User: My target is a limonene-1,2-epoxide hydrolase domain-containing protein from Actinomycetes, whose family is known for opening epoxide rings with water. I have a minibinder of 87 residues to start from.
Target: MNTDPLAVVRDFFAHFGPTHDDMVATARRLCHDDLWWASGGFDPPRVTSLDQLVTDLENARARKGVAGFRFELVHAAADGPYVLTERFDDSVDDHGRLLHSFKVMGTLKVEHGRIRWARDYFYDTREFAEQYLPEDFAADRSPILDDLMRAGD
Starting binder: SGEAFELIAKLFEAKEEEREAILKRLLSALRKHVEELTVEQAQELIERLGEFAKQTPSSTFTPVSKEAIYAIFEVLHIHLIKEMYGN

Predicted complex (target, then binder):
Amino acid sequence: MNTDPLAVVRDFFAHFGPTHDDMVATARRLCHDDLWWASGGFDPPRVTSLDQLVTDLENARARKGVAGFRFELVHAAADGPYVLTERFDDSVDDHGRLLHSFKVMGTLKVEHGRIRWARDYFYDTREFAEQYLPEDFAADRSPILDDLMRAGD
Amino acid sequence: SGEAFELIAKLFEAKEEEREAILKRLLSALRKHVEELTVEQAQELIERLGEFAKQTPSSTFTPVSKEAIYAIFEVLHIHLIKEMYGN
Repeated sequence: MNTDPLAVVRDFFAHFGPTHDDMVATARRLCHDDLWWASGGFDPPRVTSLDQLVTDLENARARKGVAGFRFELVHAAADGPYVLTERFDDSVDDHGRLLHSFKVMGTLKVEHGRIRWARDYFYDTREFAEQYLPEDFAADRSPILDDLMRAGD
Repeated sequence: SGEAFELIAKLFEAKEEEREAILKRLLSALRKHVEELTVEQAQELIERLGEFAKQTPSSTFTPVSKEAIYAIFEVLHIHLIKEMYGN
């Protein structure tokens, strides 16, 4: 068992998908049973156990057509047991076809070689919209560096 | 649901002076009903709205229309986050 927090988190995002079975197997291997995961920072986290995460994944596939994810871990840095990440979370269907790409920053805490909790923040919704809008849509549009962020685009 | 897709279709056919009203109706409909959309439907609406914006000269939108467009993307983006990361 590798207990290095950065190695654990890299392993997780490398294998947490793209298939449903990959996601479940990786979550059971690399997460604590009492996992806490807050996505978006909105409401109290819906994921307060590993079993809830697995149930949510089953529901997403059965009801929403989301078979899994691919992750591009653009940057990661450890601060003791904490791992700070900047990544793209690409949801995929049963054929591996991209459904949607999320730009995410998140912090994970690793305890005893397993992820104990995670908190994700999605990039500003204005920046999200701007990837679909013409460059001159907003007069004050900031430069977008996505190509410089993604390795091998 | 079906109302959002009808409003998007109307937007493509709309005269410049009709756009703001249609966008406000679309935003209102999505704020009320976005939870009824599948991931695929939300993505289609995102892509259709982006297509409309890219084929329409940006200077022909009022500031209110531009803000409505951003708000519609926000509602859809939050929905996708909830659908893919939660219940």
What does the site look like?

Expert: It is largely greasy and aromatic, with charges around it. The target offers F42, F69, F102, F122, F128, Y132 and F137, along with V66, L99 and L133. Polar anchor points include K64, D89, R126 and D136. The binder covers this with helix 3 (V39 to K54), a loop holding S58 and F61, and helix 4 (K66 to Y85). Nothing here is measured: the structures and the binding outcomes are all computed.

User: Trial 1 is Q43N. Is that replacement favourable or unfavourable for binding?

Expert: Neither; it is predicted to be neutral, so the parent sequence stays as it is. Q43, on helix 3, hydrogen-bonds to the backbone of the target's L99 and lies against L99 and H100. N43 keeps the L99 bond and adds one to H100. Asparagine is shorter but carries the same amide, which probably explains why so little changes.

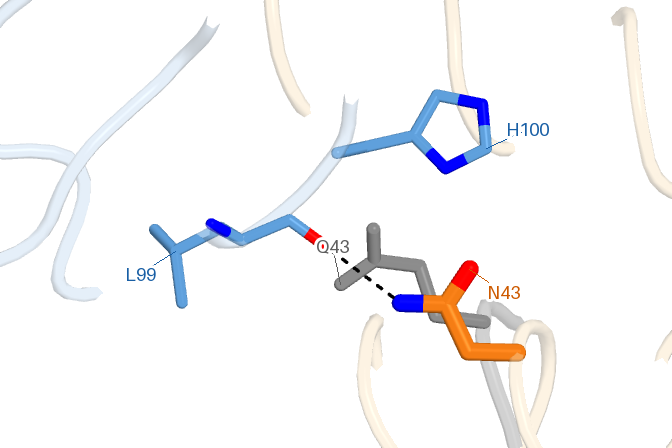
Q43N with the target's L99 and H100; the old side chain is gray, the new one orange and the target blue. Throughout, dashed lines are the polar contacts of just the one model drawn; some don't hold up in repeat predictions, and the text doesn't count them.

User: Trial 2 combines Y70E and F73L. Can you help me understand their effect on how well the binder recognises the target?

Expert: Recognition suffers, by prediction, and the parent sequence is kept. Both residues are on helix 4. Y70 lies against the target's R126, A129, E130, L133 and F137, and F73 against F128, A129, Y132 and L133. With both replaced, the model no longer places the binder with confidence, so there are no new contacts to read. The likely problem is the loss of two aromatic rings from a greasy patch, with a charge added, but the pair can't be separated.

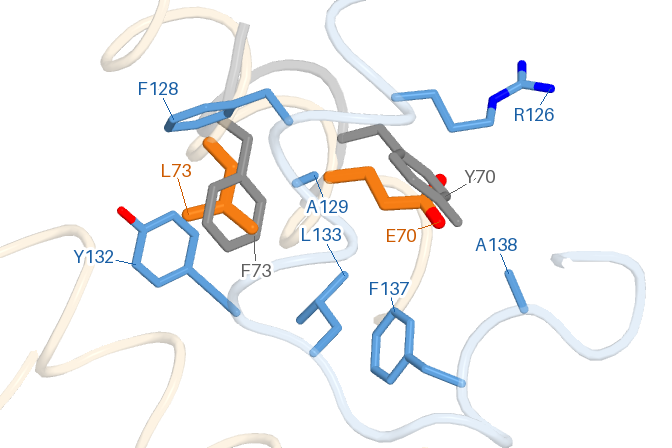
Y70E and F73L near the target's R126, F128, A129, Y132, L133, F137 and A138.

User: Trial 3 is E35D with S58T. Affinity-enhancing, affinity-reducing or affinity-neutral?

Expert: Affinity-neutral, as predicted, so the parent sequence doesn't change. E35, on helix 2, has no steady contact with the target, and neither does D35. S58, in the loop, hydrogen-bonds to the target's D136 and touches D136 and F137; T58 does all of that too. Threonine keeps serine's hydroxyl, which plausibly accounts for the even result.

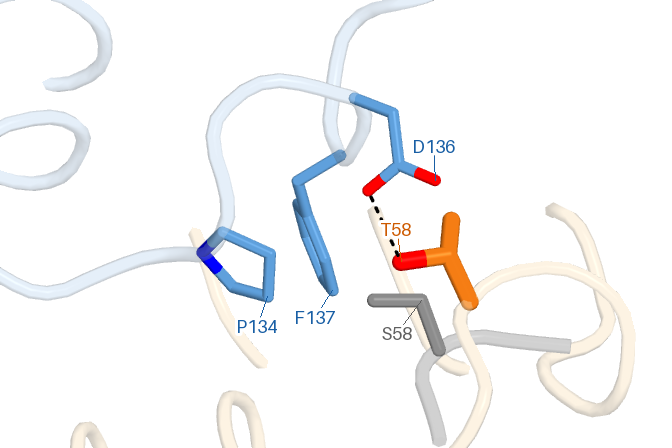
S58T beside the target's P134, D136 and F137.

User: Trial 4 pairs K54W with Y85M. Is binding better afterwards, or not?

Expert: Not; it is predicted to be worse, and the parent sequence stays. K54, late in helix 3, rests on the target's Y132, L133 and P134. Y85, near the end of helix 4, sits among S39, F69, D89, F102 and F122 and hydrogen-bonds to D89. The double variant has no trustworthy placement. Methionine has no hydroxyl to offer D89, which may contribute, but K54W could matter as much.

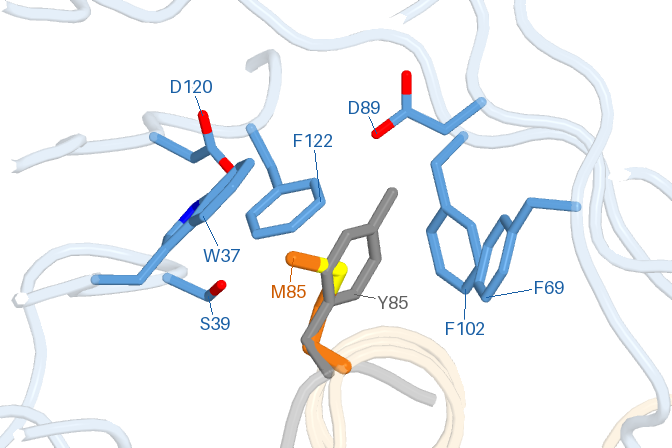
Y85M, laid onto the earlier design's pose, with the target's W37, S39, F69, D89, F102, D120 and F122.

User: Trial 5 brings back Q43N, now with M84T. Could this pair weaken the interaction with the target?

Expert: Unlikely; it is predicted to strengthen it, and the double variant becomes the parent sequence. N43 again bonds to the L99 backbone and to H100. On helix 4, M84 touches the target's V66, S91, H100 and F102, while T84 touches only F69 and F102. Since Q43N alone looks neutral, M84T, or its combination with N43, is the likelier source of the gain. The contacts don't show why, as T84 makes fewer of them.

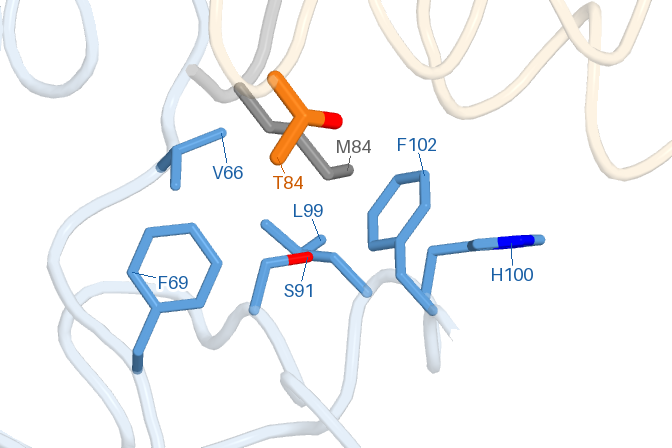
M84T near the target's V66, F69, S91, L99, H100 and F102.

User: Trial 6 is I78Q. What is its binding consequence?

Expert: None, by prediction, and the parent sequence is unchanged. I78 is on helix 4 but has no steady contact with the target, and Q78 only grazes T125. A side chain with so little to do at the interface can probably change from greasy to polar at little cost.

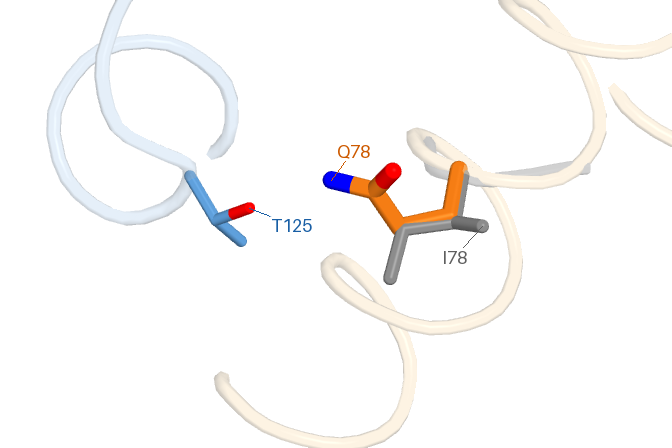
I78Q near the target's T125.

User: Trial 7 joins F73Y and E83P. Favourable or unfavourable?

Expert: Strongly unfavourable, by prediction; the parent sequence stays. Y73 keeps all of F73's neighbours on the target: F128, A129, Y132 and L133. E83, near the end of helix 4, lies against the target's K64, whereas P83 makes only faint contact with D56, A60 and K64. Proline removes a negative charge beside a lysine and is a poor fit within a helix, so it is a reasonable suspect, though the trial doesn't isolate it.

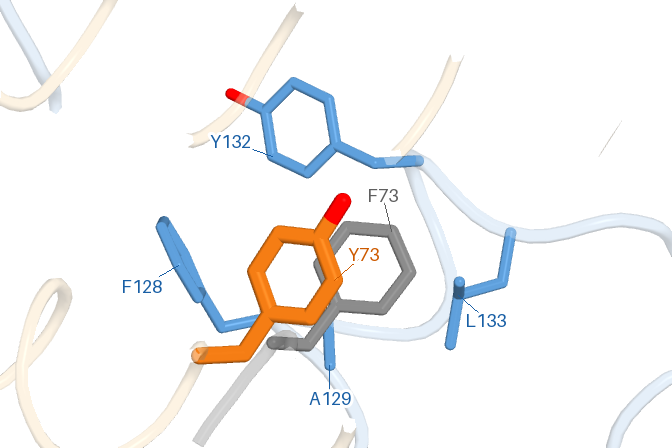
F73Y against the target's F128, A129, Y132 and L133.

User: Trial 8 is N43D. How does it affect recognition of the target?

Expert: Recognition is predicted to be essentially the same, so N43 stays in the parent sequence. N43 bonds to both H100 and the L99 backbone; D43 keeps only the H100 bond. The lost bond seems to cost little, perhaps because an acid suits a histidine neighbour.

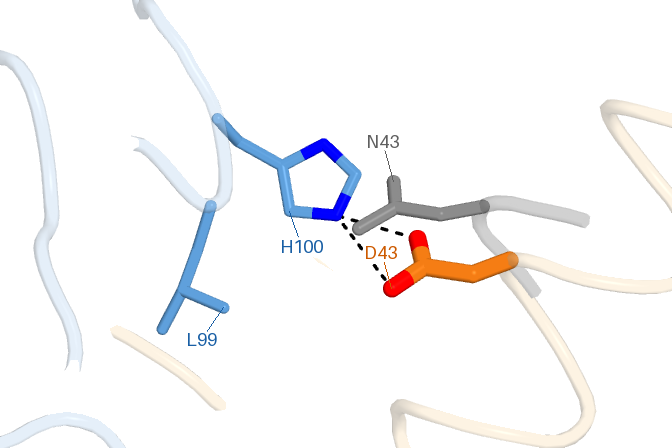
N43D with the target's L99 and H100.

User: Trial 9 is V39I. How would you categorise it?

Expert: Affinity-enhancing, and by a large predicted margin; I39 enters the parent sequence. V39, at the start of the interface on helix 3, has no steady contact in the parent. I39 reaches the target's K64, V66 and L99, though only lightly. Isoleucine is slightly larger and just as greasy, which suits V66 and L99, but such light contacts don't fully explain so big a gain.

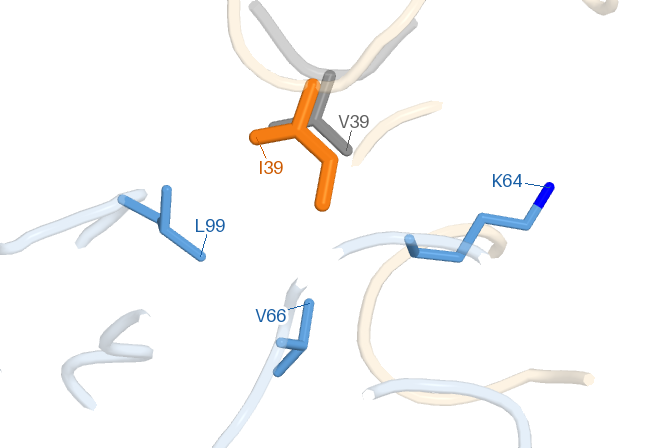
V39I near the target's K64, V66 and L99.

User: Trial 10 replaces two tyrosines, Y70V and Y85V. Is binding better, or not?

Expert: Not; it is predicted to be far worse, and both tyrosines stay in the parent sequence. Y70 covers the target's R126, A129, L133 and F137. Y85 packs among F69, D89, F102 and F122 and hydrogen-bonds to D89. The variant gets no reliable placement. Valine is smaller, with neither ring nor hydroxyl, so lost packing and a lost polar contact are likely causes, shared between the two positions.

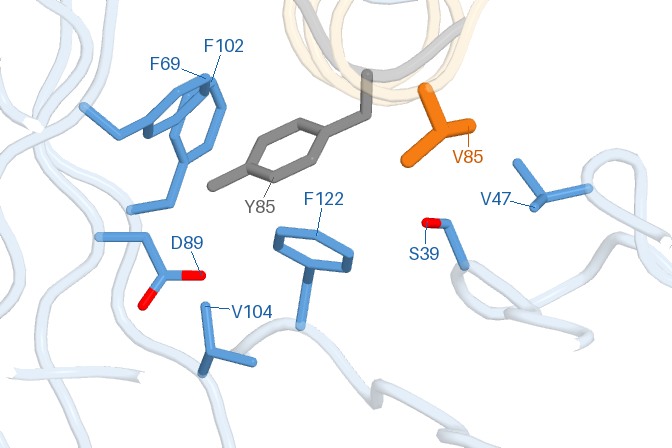
Y85V with the target's S39, V47, F69, D89, F102, V104 and F122.

User: Trial 11 is A53L. Could it weaken the interaction?

Expert: Yes, and markedly, by prediction; A53 remains in the parent sequence. A53, on helix 3, brushes the target's L133, P134 and F137. L53 adds a light touch on Y132, but the binder's K54 loses Y132 and L133, and its F73 loses L133. The extra bulk probably disturbs neighbours that were already well seated.

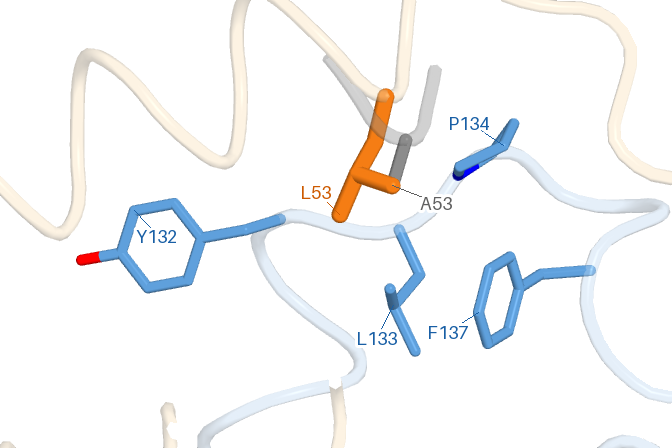
A53L beside the target's Y132, L133, P134 and F137.

User: Trial 12 is S58N. A verdict on its binding consequence?

Expert: Decline, as predicted, so S58 stays in the parent sequence. S58 hydrogen-bonds to the target's D136 and touches D136 and F137. N58 bonds to the D136 backbone instead and loses F137. Asparagine is larger and has no hydroxyl, which may be why it does less well here than threonine appeared to.

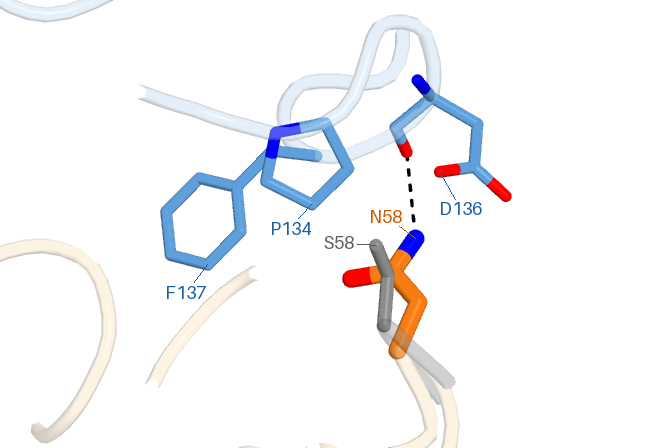
S58N near the target's P134, D136 and F137.

User: Trial 13 is I46P with K54N, both on helix 3. Favourable or unfavourable?

Expert: Unfavourable, by prediction, and the parent sequence holds. P46 still packs on the target's F128 and Y132, as I46 does. K54 lies along Y132, L133 and P134; N54 keeps P134 and bonds to the Y132 backbone, but loses L133. Proline tends to disturb helices and asparagine has a shorter reach, so either could be responsible.

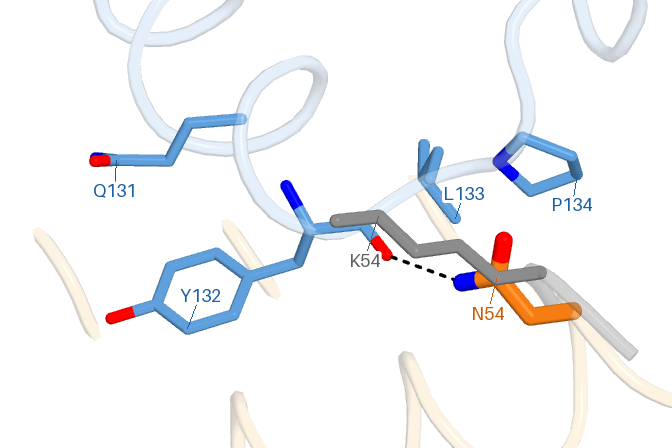
K54N with the target's Q131, Y132, L133 and P134.

User: Trial 14 pairs A71G with T84I, both on helix 4. What happens to recognition?

Expert: Recognition is predicted to improve, and both replacements join the parent sequence. Position 71 has no steady target contact before or after. T84 touches the target's F69 and F102; I84 touches those plus V66 and S91. The binder's E67 also gains a salt bridge with R126. A larger greasy side chain suits this pocket, so T84I is the more readable contributor, but A71G isn't tested alone.

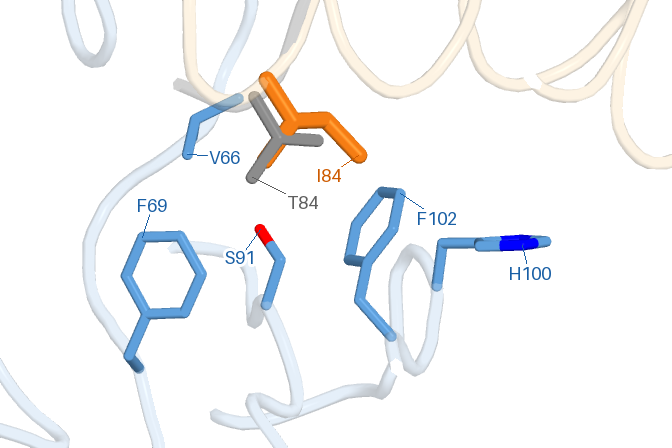
T84I among the target's V66, F69, S91, H100 and F102.

User: Trial 15 is S58Y with G86Q. Enhancing, reducing or neutral?

Expert: Affinity-reducing, by prediction; the parent sequence stays. Y58 still touches the target's D136 and F137, but its hydrogen bond moves from D136 to D140. G86, in the loop after helix 4, grazes F42 and R46, while Q86 bonds to the S39 backbone. The binder's K54 loses Y132 and its Y70 loses L133. Tyrosine's size may cause some of this shift, but the pair leaves that open.

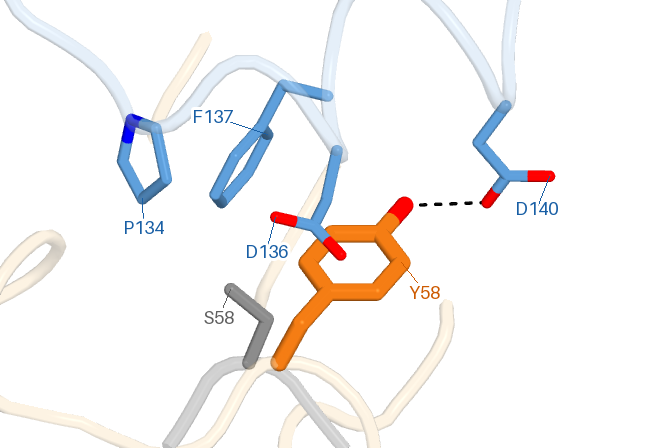
S58Y near the target's P134, D136, F137 and D140.

User: Trial 16 is K66L with E74N, again on helix 4. Is binding better, or not?

Expert: Not; it is predicted to be far worse, and the parent sequence is kept. K66 hydrogen-bonds to the backbone of the target's F137 and packs on its ring side; L66 packs on F137 and R141 but can't make that bond. N74 keeps E74's contact with T125 and adds a hydrogen bond. The binder's S58 also loses D136. The missing lysine bond is a plausible cause, though not an isolated one.

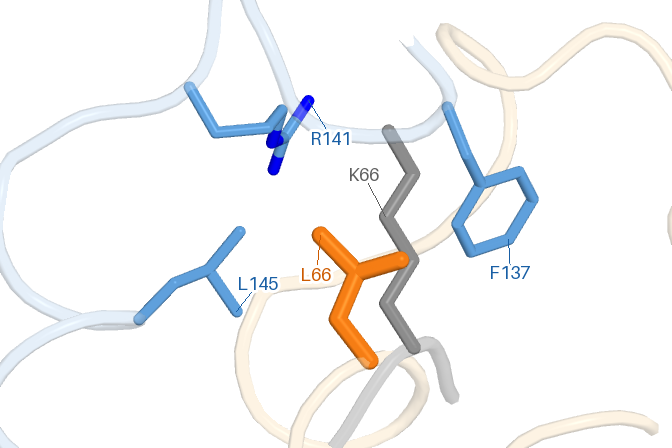
K66L with the target's F137, R141 and L145.

User: Which sequence comes out best overall?

Expert: The parent sequence from trial 14, which carries V39I, Q43N, A71G and M84I relative to the start. It is predicted to bind far better than the starting binder, with a confidently modelled interface.
Final binder: SGEAFELIAKLFEAKEEEREAILKRLLSALRKHVEELTIEQANELIERLGEFAKQTPSSTFTPVSKEAIYGIFEVLHIHLIKEIYGN

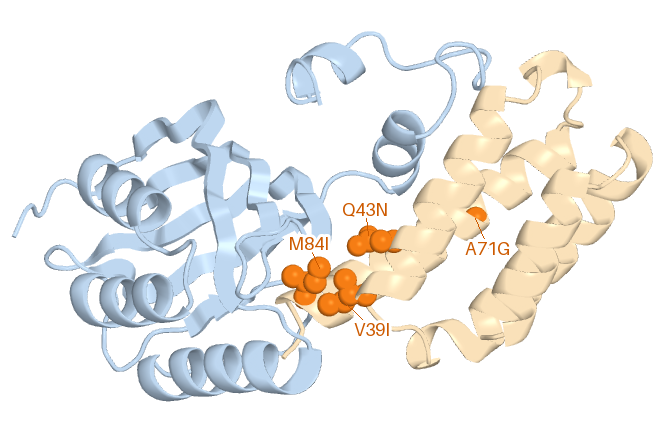
The whole final complex, with the target pale blue, the binder pale orange and the side chains that differ from the start as orange spheres.

User: So what does this target want from a binder?

Expert: The predictions favor a greasy, aromatic helix 4 with a few well-placed polar contacts. Y70 and F73 cover the target's F128, A129, L133 and F137, and Y85 fills the space by F69, F102 and F122 while bonding to D89. Each replacement that shrinks these rings sits in a losing pair, so keeping them is prudent, though no single one is proven essential. At position 84, isoleucine looks best of the three side chains tried, with some doubt because its partners changed too.

On helix 3, isoleucine at 39 is the clearest single gain. Position 43 accepts glutamine, asparagine or aspartate about equally, position 53 favors staying small, and K54 is best left alone, since both pairs that alter it lose.

In the loop, position 58 favors a small hydroxyl side chain facing D136: serine and threonine look alike, while asparagine alone does worse. K66 and E83 are worth keeping for the F137 backbone and K64, although their losses came in pairs. The things to avoid are proline within the helices, extra bulk at 53 or 58, and the loss of helix 4's aromatic rings.